A methionine on a helix of HapK, a bacterial REDY-like protein, lies amid a site made of that helix, neighbouring loops and a short stretch of strand. Here a 73-residue minibinder is mutated against that site. All structures and binding effects described below are predicted by computation, and none has been measured.

Target sequence: MPKFKMLVLSNAVDARDEEFNRWYDEVHLRDVFRVPGVTGAERYRMRSGKGWKYLAIYELECDDPAAVERELMARAGTDAMQMTDAFDMQSFYMGSAELITPFRAA

Starting binder: SAEEYTRKAAALLSAVERLGVRIDPEDFEELKRLLESMRASGPTLADIRRFSEIVYRQASINPGMLSFKDALN

The predicted pose of the binder on its target:
């Protein structure tokens, strides 16, 4: 099964970071894991984020990352994947990347 | 396929509306009109090109719209 990363860059609305992070960690990650193909997740606070404060990196094992993105898009904002008002829908970015060169320490 | 593109376009527009992603109101109305036409009569190449052009233009302005452009692929 091919491997991809899916990156989500985001901001909290109106300095509601505590609410945003609690929702993300306690609710959202579980909903994202229910999407077929999602096999891992890490969350980060950007140290020098020009325009974005938070980063989520998801591991994808799938044939078509666009299908995973479409499924996320279809679920977001429904009962299957409820969104918080603290998530800034005006500034977020989601995209996927294909592994080109694996490079590991021996 | 043409039917698959129409389904993807409908899902994109539904998500934009449901999530409140920022989009130029005139462009949003044109996207809705194109979708209605594609559903009623099947998408033409011109419909597909125009729908994609508007989405990609909005994507150059709004990261959220950029995130959804690959949904059409």
């Amino acid at each position: 099964m091919p491997k991809f990363k899916m990156l989500v860059l985001s901001n909290a609305v109106d300095a509601r970071d505590e609410e945003f992070n609690r929702w993300y960690d306690e609710v959202h990650l579980r909903d994202v894991f229910r999407v077929p193909g999602v096999t891992g997740a890490e969350r980060y606070r950007m140290r020098s984020g020009k325009g974005w404060k938070y980063l989520a990196i998801y591991e994808l094992e799938c044939d078509d990352p666009a299908a995973v993105e479409r499924e996320l898009m279809a679920r977001a904002g429904t009962d299957a994947m409820q969104m918080t008002d603290a998530f800034d829908m005006q500034s977020f970015y989601m995209g996927s990347a294909e592994l080109i060169t694996p490079f590991r320490a021996a | 396929s043409a039917e698959e593109y129409t389904r993807k376009a409908a899902a994109l527009l539904s998500a934009v509306e449901r999530l409140g992603v920022r989009i130029d109101p005139e462009d949003f109305e044109e996207l809705k009109r194109l979708l209605e036409s594609m559903r009623a009569s099947g998408p033409t190449l011109a419909d597909i090109r125009r729908f994609s052009e508007i989405v990609y233009r909005q994507a150059s302005i709004n990261p959220g719209m950029l995130s959804f452009k690959d949904a059409l692929n």

The binder meets the site with helix 1, the following loop and helix 4. Mutations always refer to the binder. Each design is made from, and compared with, the best so far, called the working design.

Problem: What does R18V/N62Q do, changing helix 1 and the loop before helix 4?

Solution: The design is far less likely to bind, by the model. Binder Arg18 originally hydrogen-bonds to the backbone of target Met73, Ala74 and Ala76 and lies against Gly77 and Thr78, while binder Asn62 only grazes target Gln90. The mutant cannot be placed reliably. Valine's inability to make those bonds is a plausible cause, though the mutations are not separated.

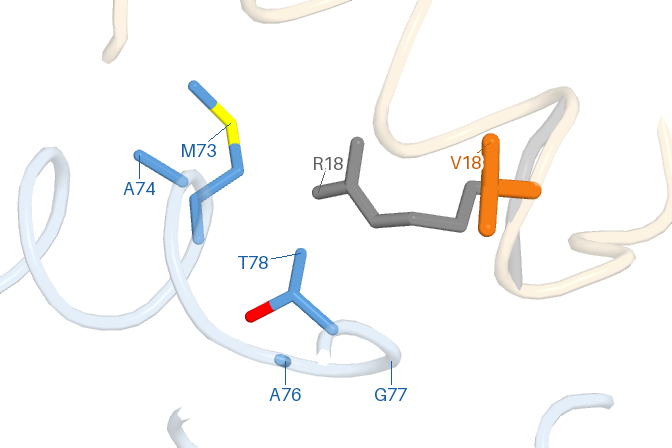
R18V, overlaid on the earlier pose near target Met73, Ala74 and Ala76, with the old side chain gray, the new one orange and target residues blue. These views use one predicted model apiece and draw its polar contacts as dashes; the text follows the consensus of the predictions, so the two can differ.

Problem: How does A15P/R18A, within helix 1, fare?

Solution: It is predicted to be strongly deleterious. Binder Ala15 rests against target Met73, and proline there may distort the helix, while alanine at 18 lacks arginine's hydrogen-bonding group. Either could explain why no dependable binding arrangement emerges.

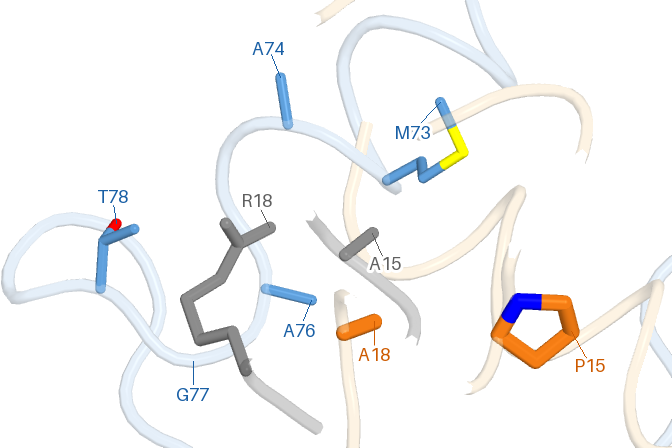
A15P/R18A, overlaid on the earlier pose beside target Met73, Ala74 and Ala76.

Problem: What follows from L19I/G20Q, where helix 1 turns into a loop?

Solution: The design underperforms in silico. Binder Ile19 still touches target Ala76 and Met89, and Gln20 keeps glycine's backbone hydrogen bond to target Gln90. Nearby, binder Val21 gains contact with target Phe92, but Arg22 loses its backbone bond to Gln90, suggesting a subtly rearranged loop.

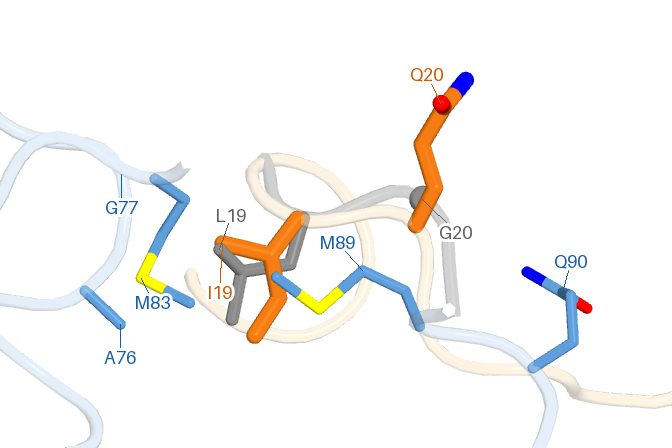
L19I/G20Q with target Ala76, Met89 and Gln90.

Problem: What is the effect of K8V in helix 1?

Solution: It is predicted to impair binding severely. Binder Lys8 lies against target Arg70 despite their shared positive charge, and with valine the placement becomes uncertain. Removing a repulsion is evidently not enough. A short, branched, nonpolar side chain may be a poor partner for arginine, and it is also less suited to a helix.

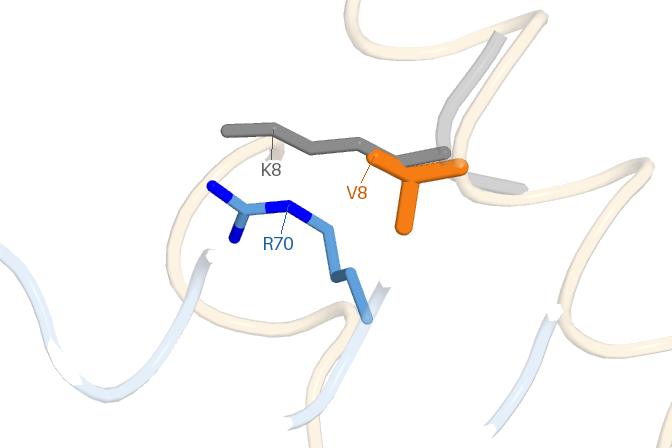
K8V, overlaid on the earlier pose next to target Arg70.

Problem: How does L19V compare with the working design?

Solution: It is less likely to bind, by the model. Binder Val19 retains leucine's contacts with target Ala76 and Met89, and Val21 now reaches Met89 too. However, binder Lys8 and Leu12 lose touch with target Arg70 and Met73. As with isoleucine, branching close to the backbone may alter how this end of the helix sits.

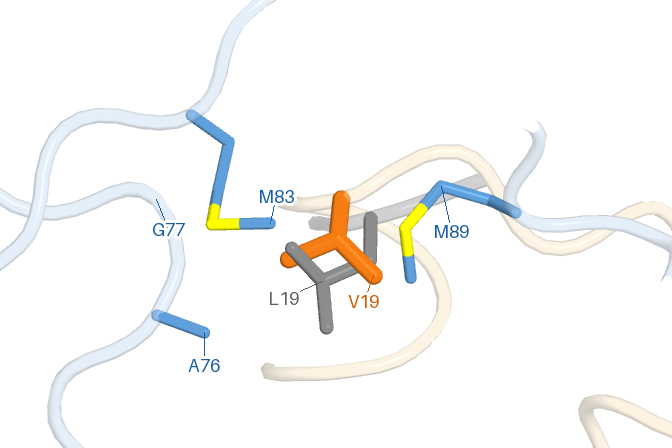
L19V with target Ala76, Met83 and Met89.

Problem: What happens with R18Y/G20V, in helix 1 and the following loop?

Solution: The design underperforms badly in silico, and its position on the target is unreliable. Tyrosine is large but cannot reproduce the spread of hydrogen bonds from binder Arg18. Valine may also strain the turn where binder Gly20 bonds to target Gln90.

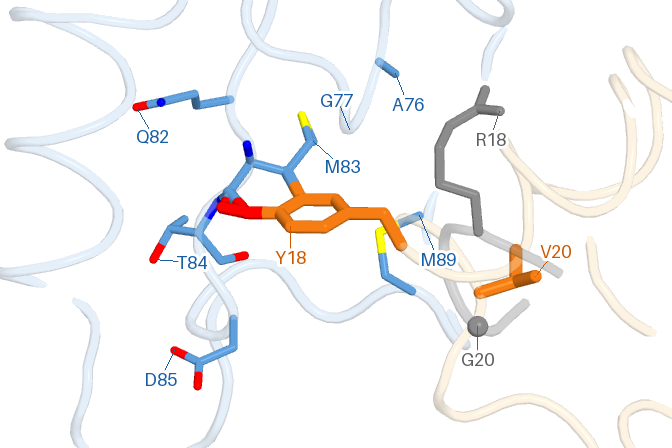
R18Y/G20V near target Ala76, Gly77, Met83 and Met89.

Problem: What does the loop mutation R22L do?

Solution: It is predicted to be highly deleterious. Binder Arg22 lies along target Gln90 and bonds to it through the backbone. Leucine could in principle keep that bond, yet no trustworthy complex results. Perhaps this position needs a polar side chain.

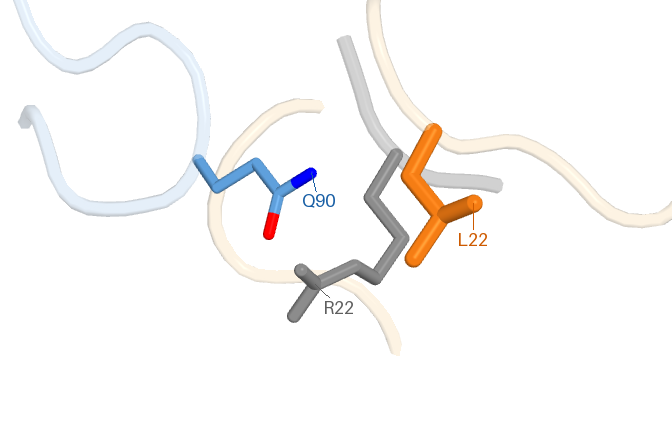
R22L beside target Gln90.

Problem: How does R18M fare on its own?

Solution: The model makes it much less likely to bind and finds no convincing placement. Methionine keeps much of arginine's length and flexibility but lacks its charged, hydrogen-donating tip. This isolated change suggests that binder Arg18 matters for its bonds to the backbone at the end of the target helix, which fits the valine, alanine and tyrosine designs too.

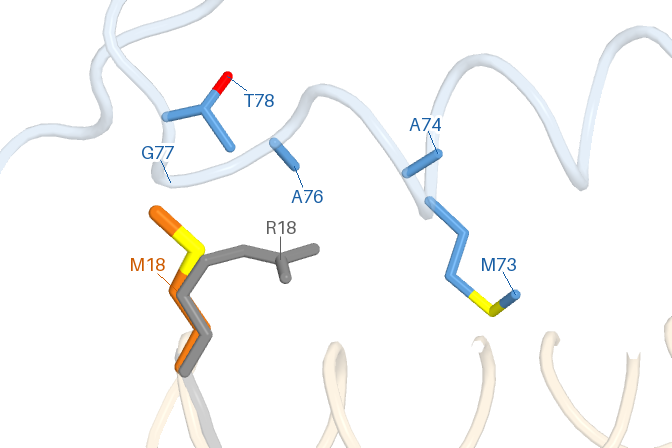
R18M, overlaid on the earlier pose near target Met73, Ala74 and Ala76.

Problem: What comes of P63S/S67I in helix 4?

Solution: The pair is predicted to impair binding greatly, leaving the complex poorly defined. Binder Pro63 originally touches target Ser91, while Ser67 contacts Phe92 and Met94 and bonds to the Met94 backbone. Serine loses proline's rigidity, and isoleucine replaces a hydroxyl with bulk. Either might unseat the helix.

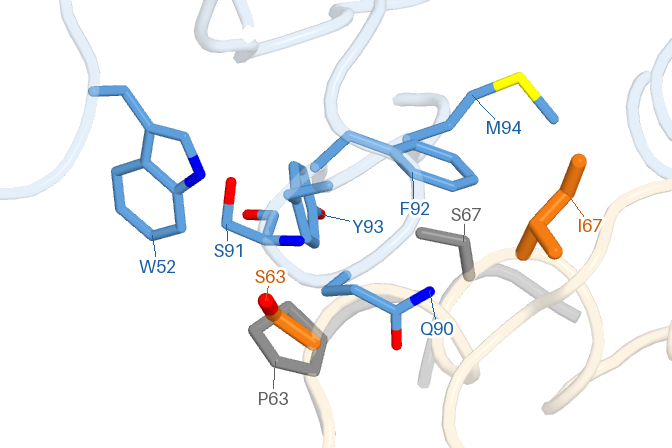
P63S/S67I with target Ser91, Phe92 and Met94.

Problem: What is the result of L12A/D70F, spanning helices 1 and 4?

Solution: It underperforms in silico. Phenylalanine removes the like-charge pairing of binder Asp70 with target Glu69, but hardly reaches that residue. Meanwhile, binder Ala12 only brushes target Met73, where leucine made firm contact, and binder Phe68 loses target Phe92. Lost packing may outweigh any electrostatic relief.

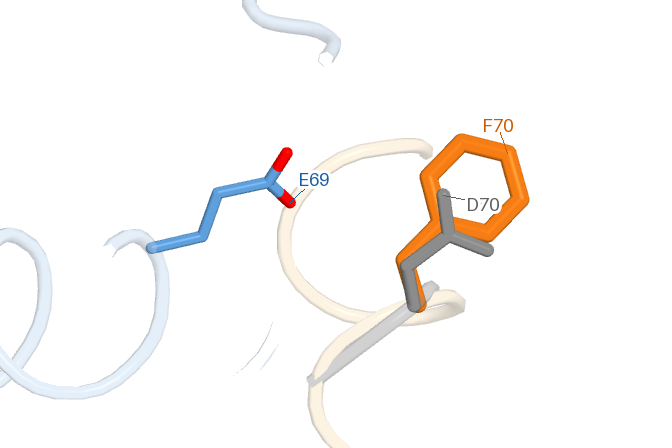
D70F next to target Glu69.

Problem: How does K8H/G64S, also spanning helices 1 and 4, fare?

Solution: It is predicted to improve binding and becomes the working design. Binder His8 keeps lysine's contact with target Arg70 and adds a hydrogen bond; being mostly neutral, it should also ease the repulsion. Binder Ser64 preserves glycine's backbone-to-backbone bond with target Phe92, nestles against that residue and adds bonds to the Met89 and Phe92 backbone. Both changes look useful, but neither can be credited separately.

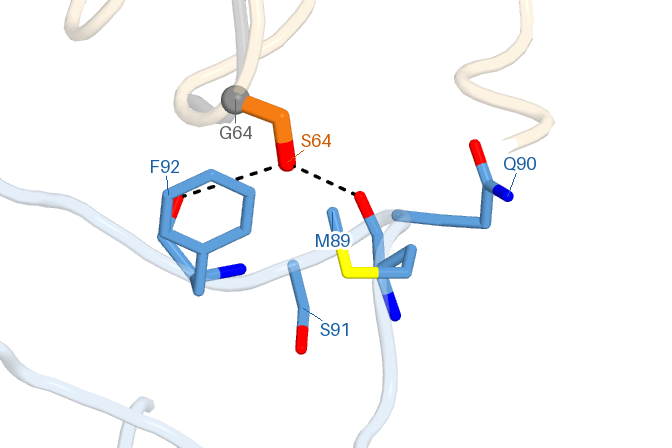
G64S with target Met89, Gln90, Ser91 and Phe92.

Problem: What does P63V do at the start of helix 4?

Solution: The design is far less likely to bind, by the model. The binder shifts, and Val63 skims target Met94 where proline touched Ser91. New contacts form, including binder Asn62 with target Tyr93, but Arg18 loses its bond to target Ala74, and Ser64 its bond to Met89 and its backbone pairing with Phe92. Proline may help hold the helix in register.

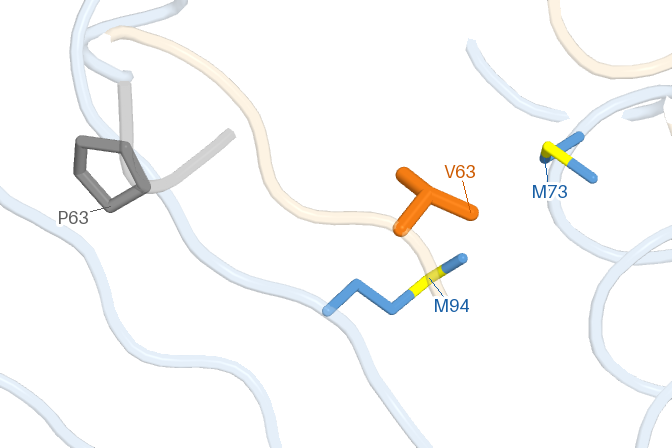
P63V near target Met73 and Met94, with the old binder overlaid on the new pose.

Problem: What is the effect of A71F, late in helix 4?

Solution: It outperforms the working design in silico and is carried forward. Alanine touched target Arg70 and Met73; binder Phe71 keeps these, reaches Glu69 and bonds to Arg70 through its backbone. The ring probably covers the nonpolar parts of these long side chains. Elsewhere, binder Pro63 gains target Trp52 and Ser64 bonds to the Ser91 backbone, although binder Phe68 loses Phe92.

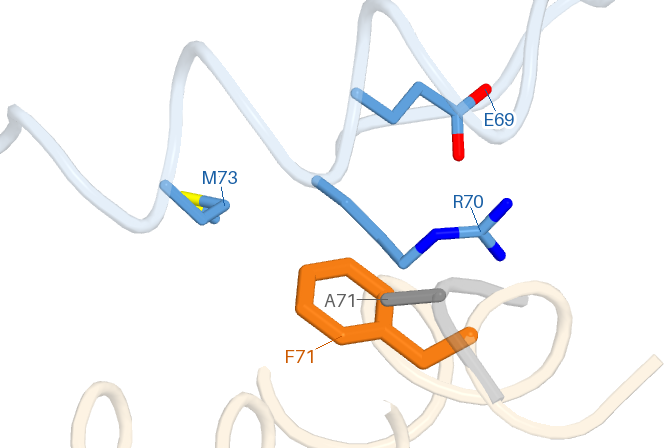
A71F with target Glu69, Arg70 and Met73.

Problem: What happens with R22H/P63V, in the loop and helix 4?

Solution: The pair is predicted to be neutral, so the working design stays. Binder His22 keeps the backbone bond to target Gln90 but loses arginine's packing there. Binder Val63 retains target Trp52 and Ser91 and adds Tyr93. The contacts do not explain why valine is tolerated in this setting.

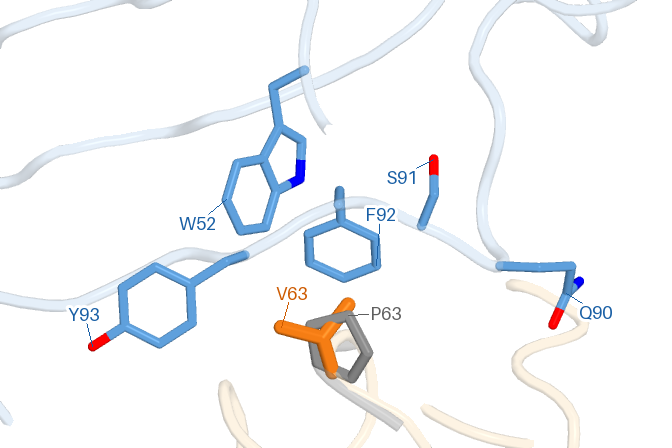
P63V with target Trp52, Ser91 and Tyr93.

Problem: How does A11I in helix 1 fare?

Solution: It is predicted to be beneficial and joins the working design. Binder Ala11 had no consistent contact, whereas isoleucine reaches target Arg70 and Ala74. The larger hydrophobic side chain appears to fill unused space against the target helix, outweighing the lost contact between binder Ser67 and target Phe92.

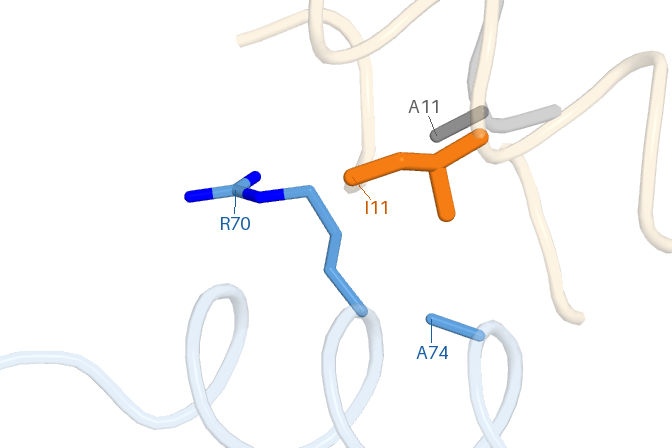
A11I with target Arg70 and Ala74.

Problem: What does P63V do with Ile11 and Phe71 present?

Solution: It underperforms by a wide margin in silico. The binder moves, and position 63 trades target Trp52 for Glu69. Binder Ile11 and Leu12 gain target Met73, and Leu19 gains Met83, but Arg18, Arg22 and Ser64 lose bonds to target Ala74, Gln90 and Met89, respectively. Added hydrophobic contact apparently does not compensate.

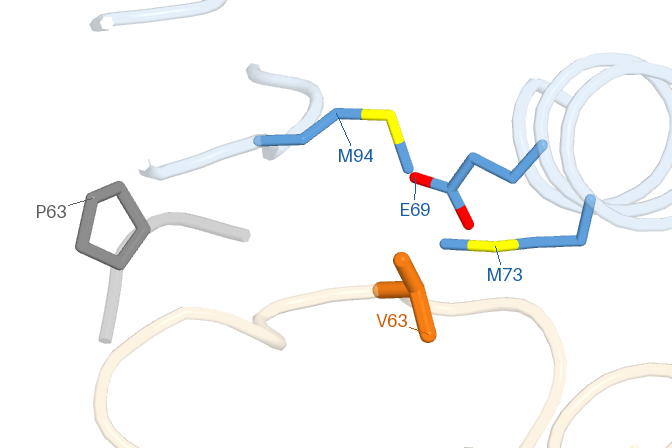
P63V near target Glu69, Met73 and Met94, with the old binder overlaid on the new pose.

Problem: What follows from P63V/F68L in helix 4?

Solution: It is predicted to impair binding sharply. The binder again shifts, with Val63 against target Glu69, and Leu68 lacks phenylalanine's steady contact with target Met73. Despite some new contacts, binder Arg18 and Arg22 lose their bonds to target Ala74 and Gln90. P63V alone behaves similarly, so the cost of F68L is unclear.

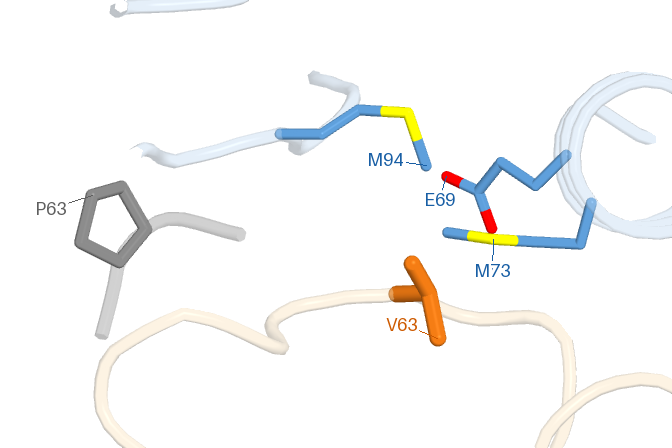
P63V in the double mutant, near target Glu69 and Met73, with the old binder overlaid on the new pose.

Problem: How does F68L/F71L, also in helix 4, compare?

Solution: It is less likely to bind, by the model. Binder Leu68 still meets target Met73, and Leu71 keeps all of phenylalanine's partners. Binder Asn73 gains a backbone bond to target Arg70, while Pro63 loses Trp52. The contacts explain little, though leucines may cover this surface less fully than aromatic rings.

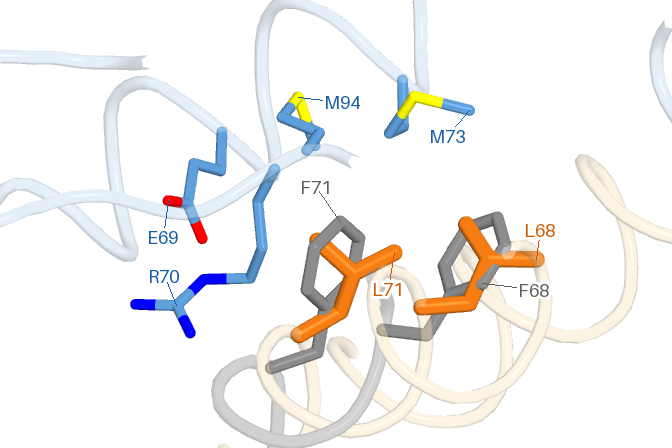
F68L/F71L with target Glu69, Arg70 and Met73.

Problem: What is the effect of A15D/F71E, in helices 1 and 4?

Solution: It is predicted to be strongly deleterious. Binder Asp15 scarcely reaches target Met73, which alanine rested against, and Glu71 retains only target Arg70. Binder His8 and Ile11 both lose Arg70. Although acids might seem to complement that arginine, they probably suit the nonpolar surface around Met73 poorly, and target Glu69 may repel Glu71.

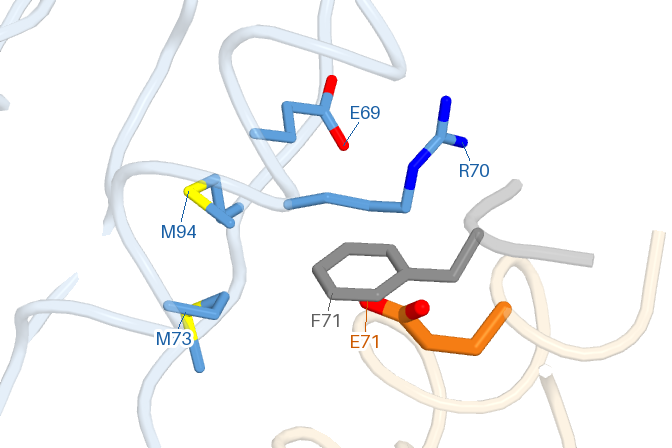
F71E with target Glu69, Arg70 and Met73.

The best design overall carries K8H/A11I/G64S/A71F. It is predicted to bind far better than the starting design, and its interface is modelled with confidence.

Final binder: SAEEYTRHAAILLSAVERLGVRIDPEDFEELKRLLESMRASGPTLADIRRFSEIVYRQASINPSMLSFKDFLN

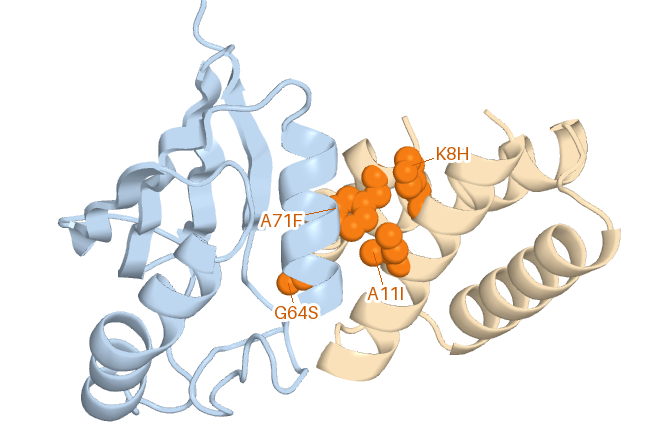
The final complex, with the target pale blue, the binder pale orange and side chains that differ from the start as orange spheres.

On the target helix, the predictions favor hydrophobic cover around Met73 and Arg70: binder Ile11 and Phe71, alongside the original Ala15 and Phe68. Histidine at binder position 8 offers Arg70 a hydrogen bond without lysine's fixed charge. Where that helix ends, the target backbone calls for arginine at 18, with leucine at 19 against target Ala76 and Met89.

Along target Met89 to Met94, the predictions favor backbone hydrogen bonds, made by small serines at binder positions 64 and 67 and by the loop carrying Gly20 and a polar residue at 22. Proline is the safer choice at 63, since valine is tolerated in only one setting. The predictions argue against replacing Arg18, against valine at 8 or 19 and leucine at 22, and against placing acids together at 15 and 71. Above all, they favor added contact that leaves the existing hydrogen bonds in place.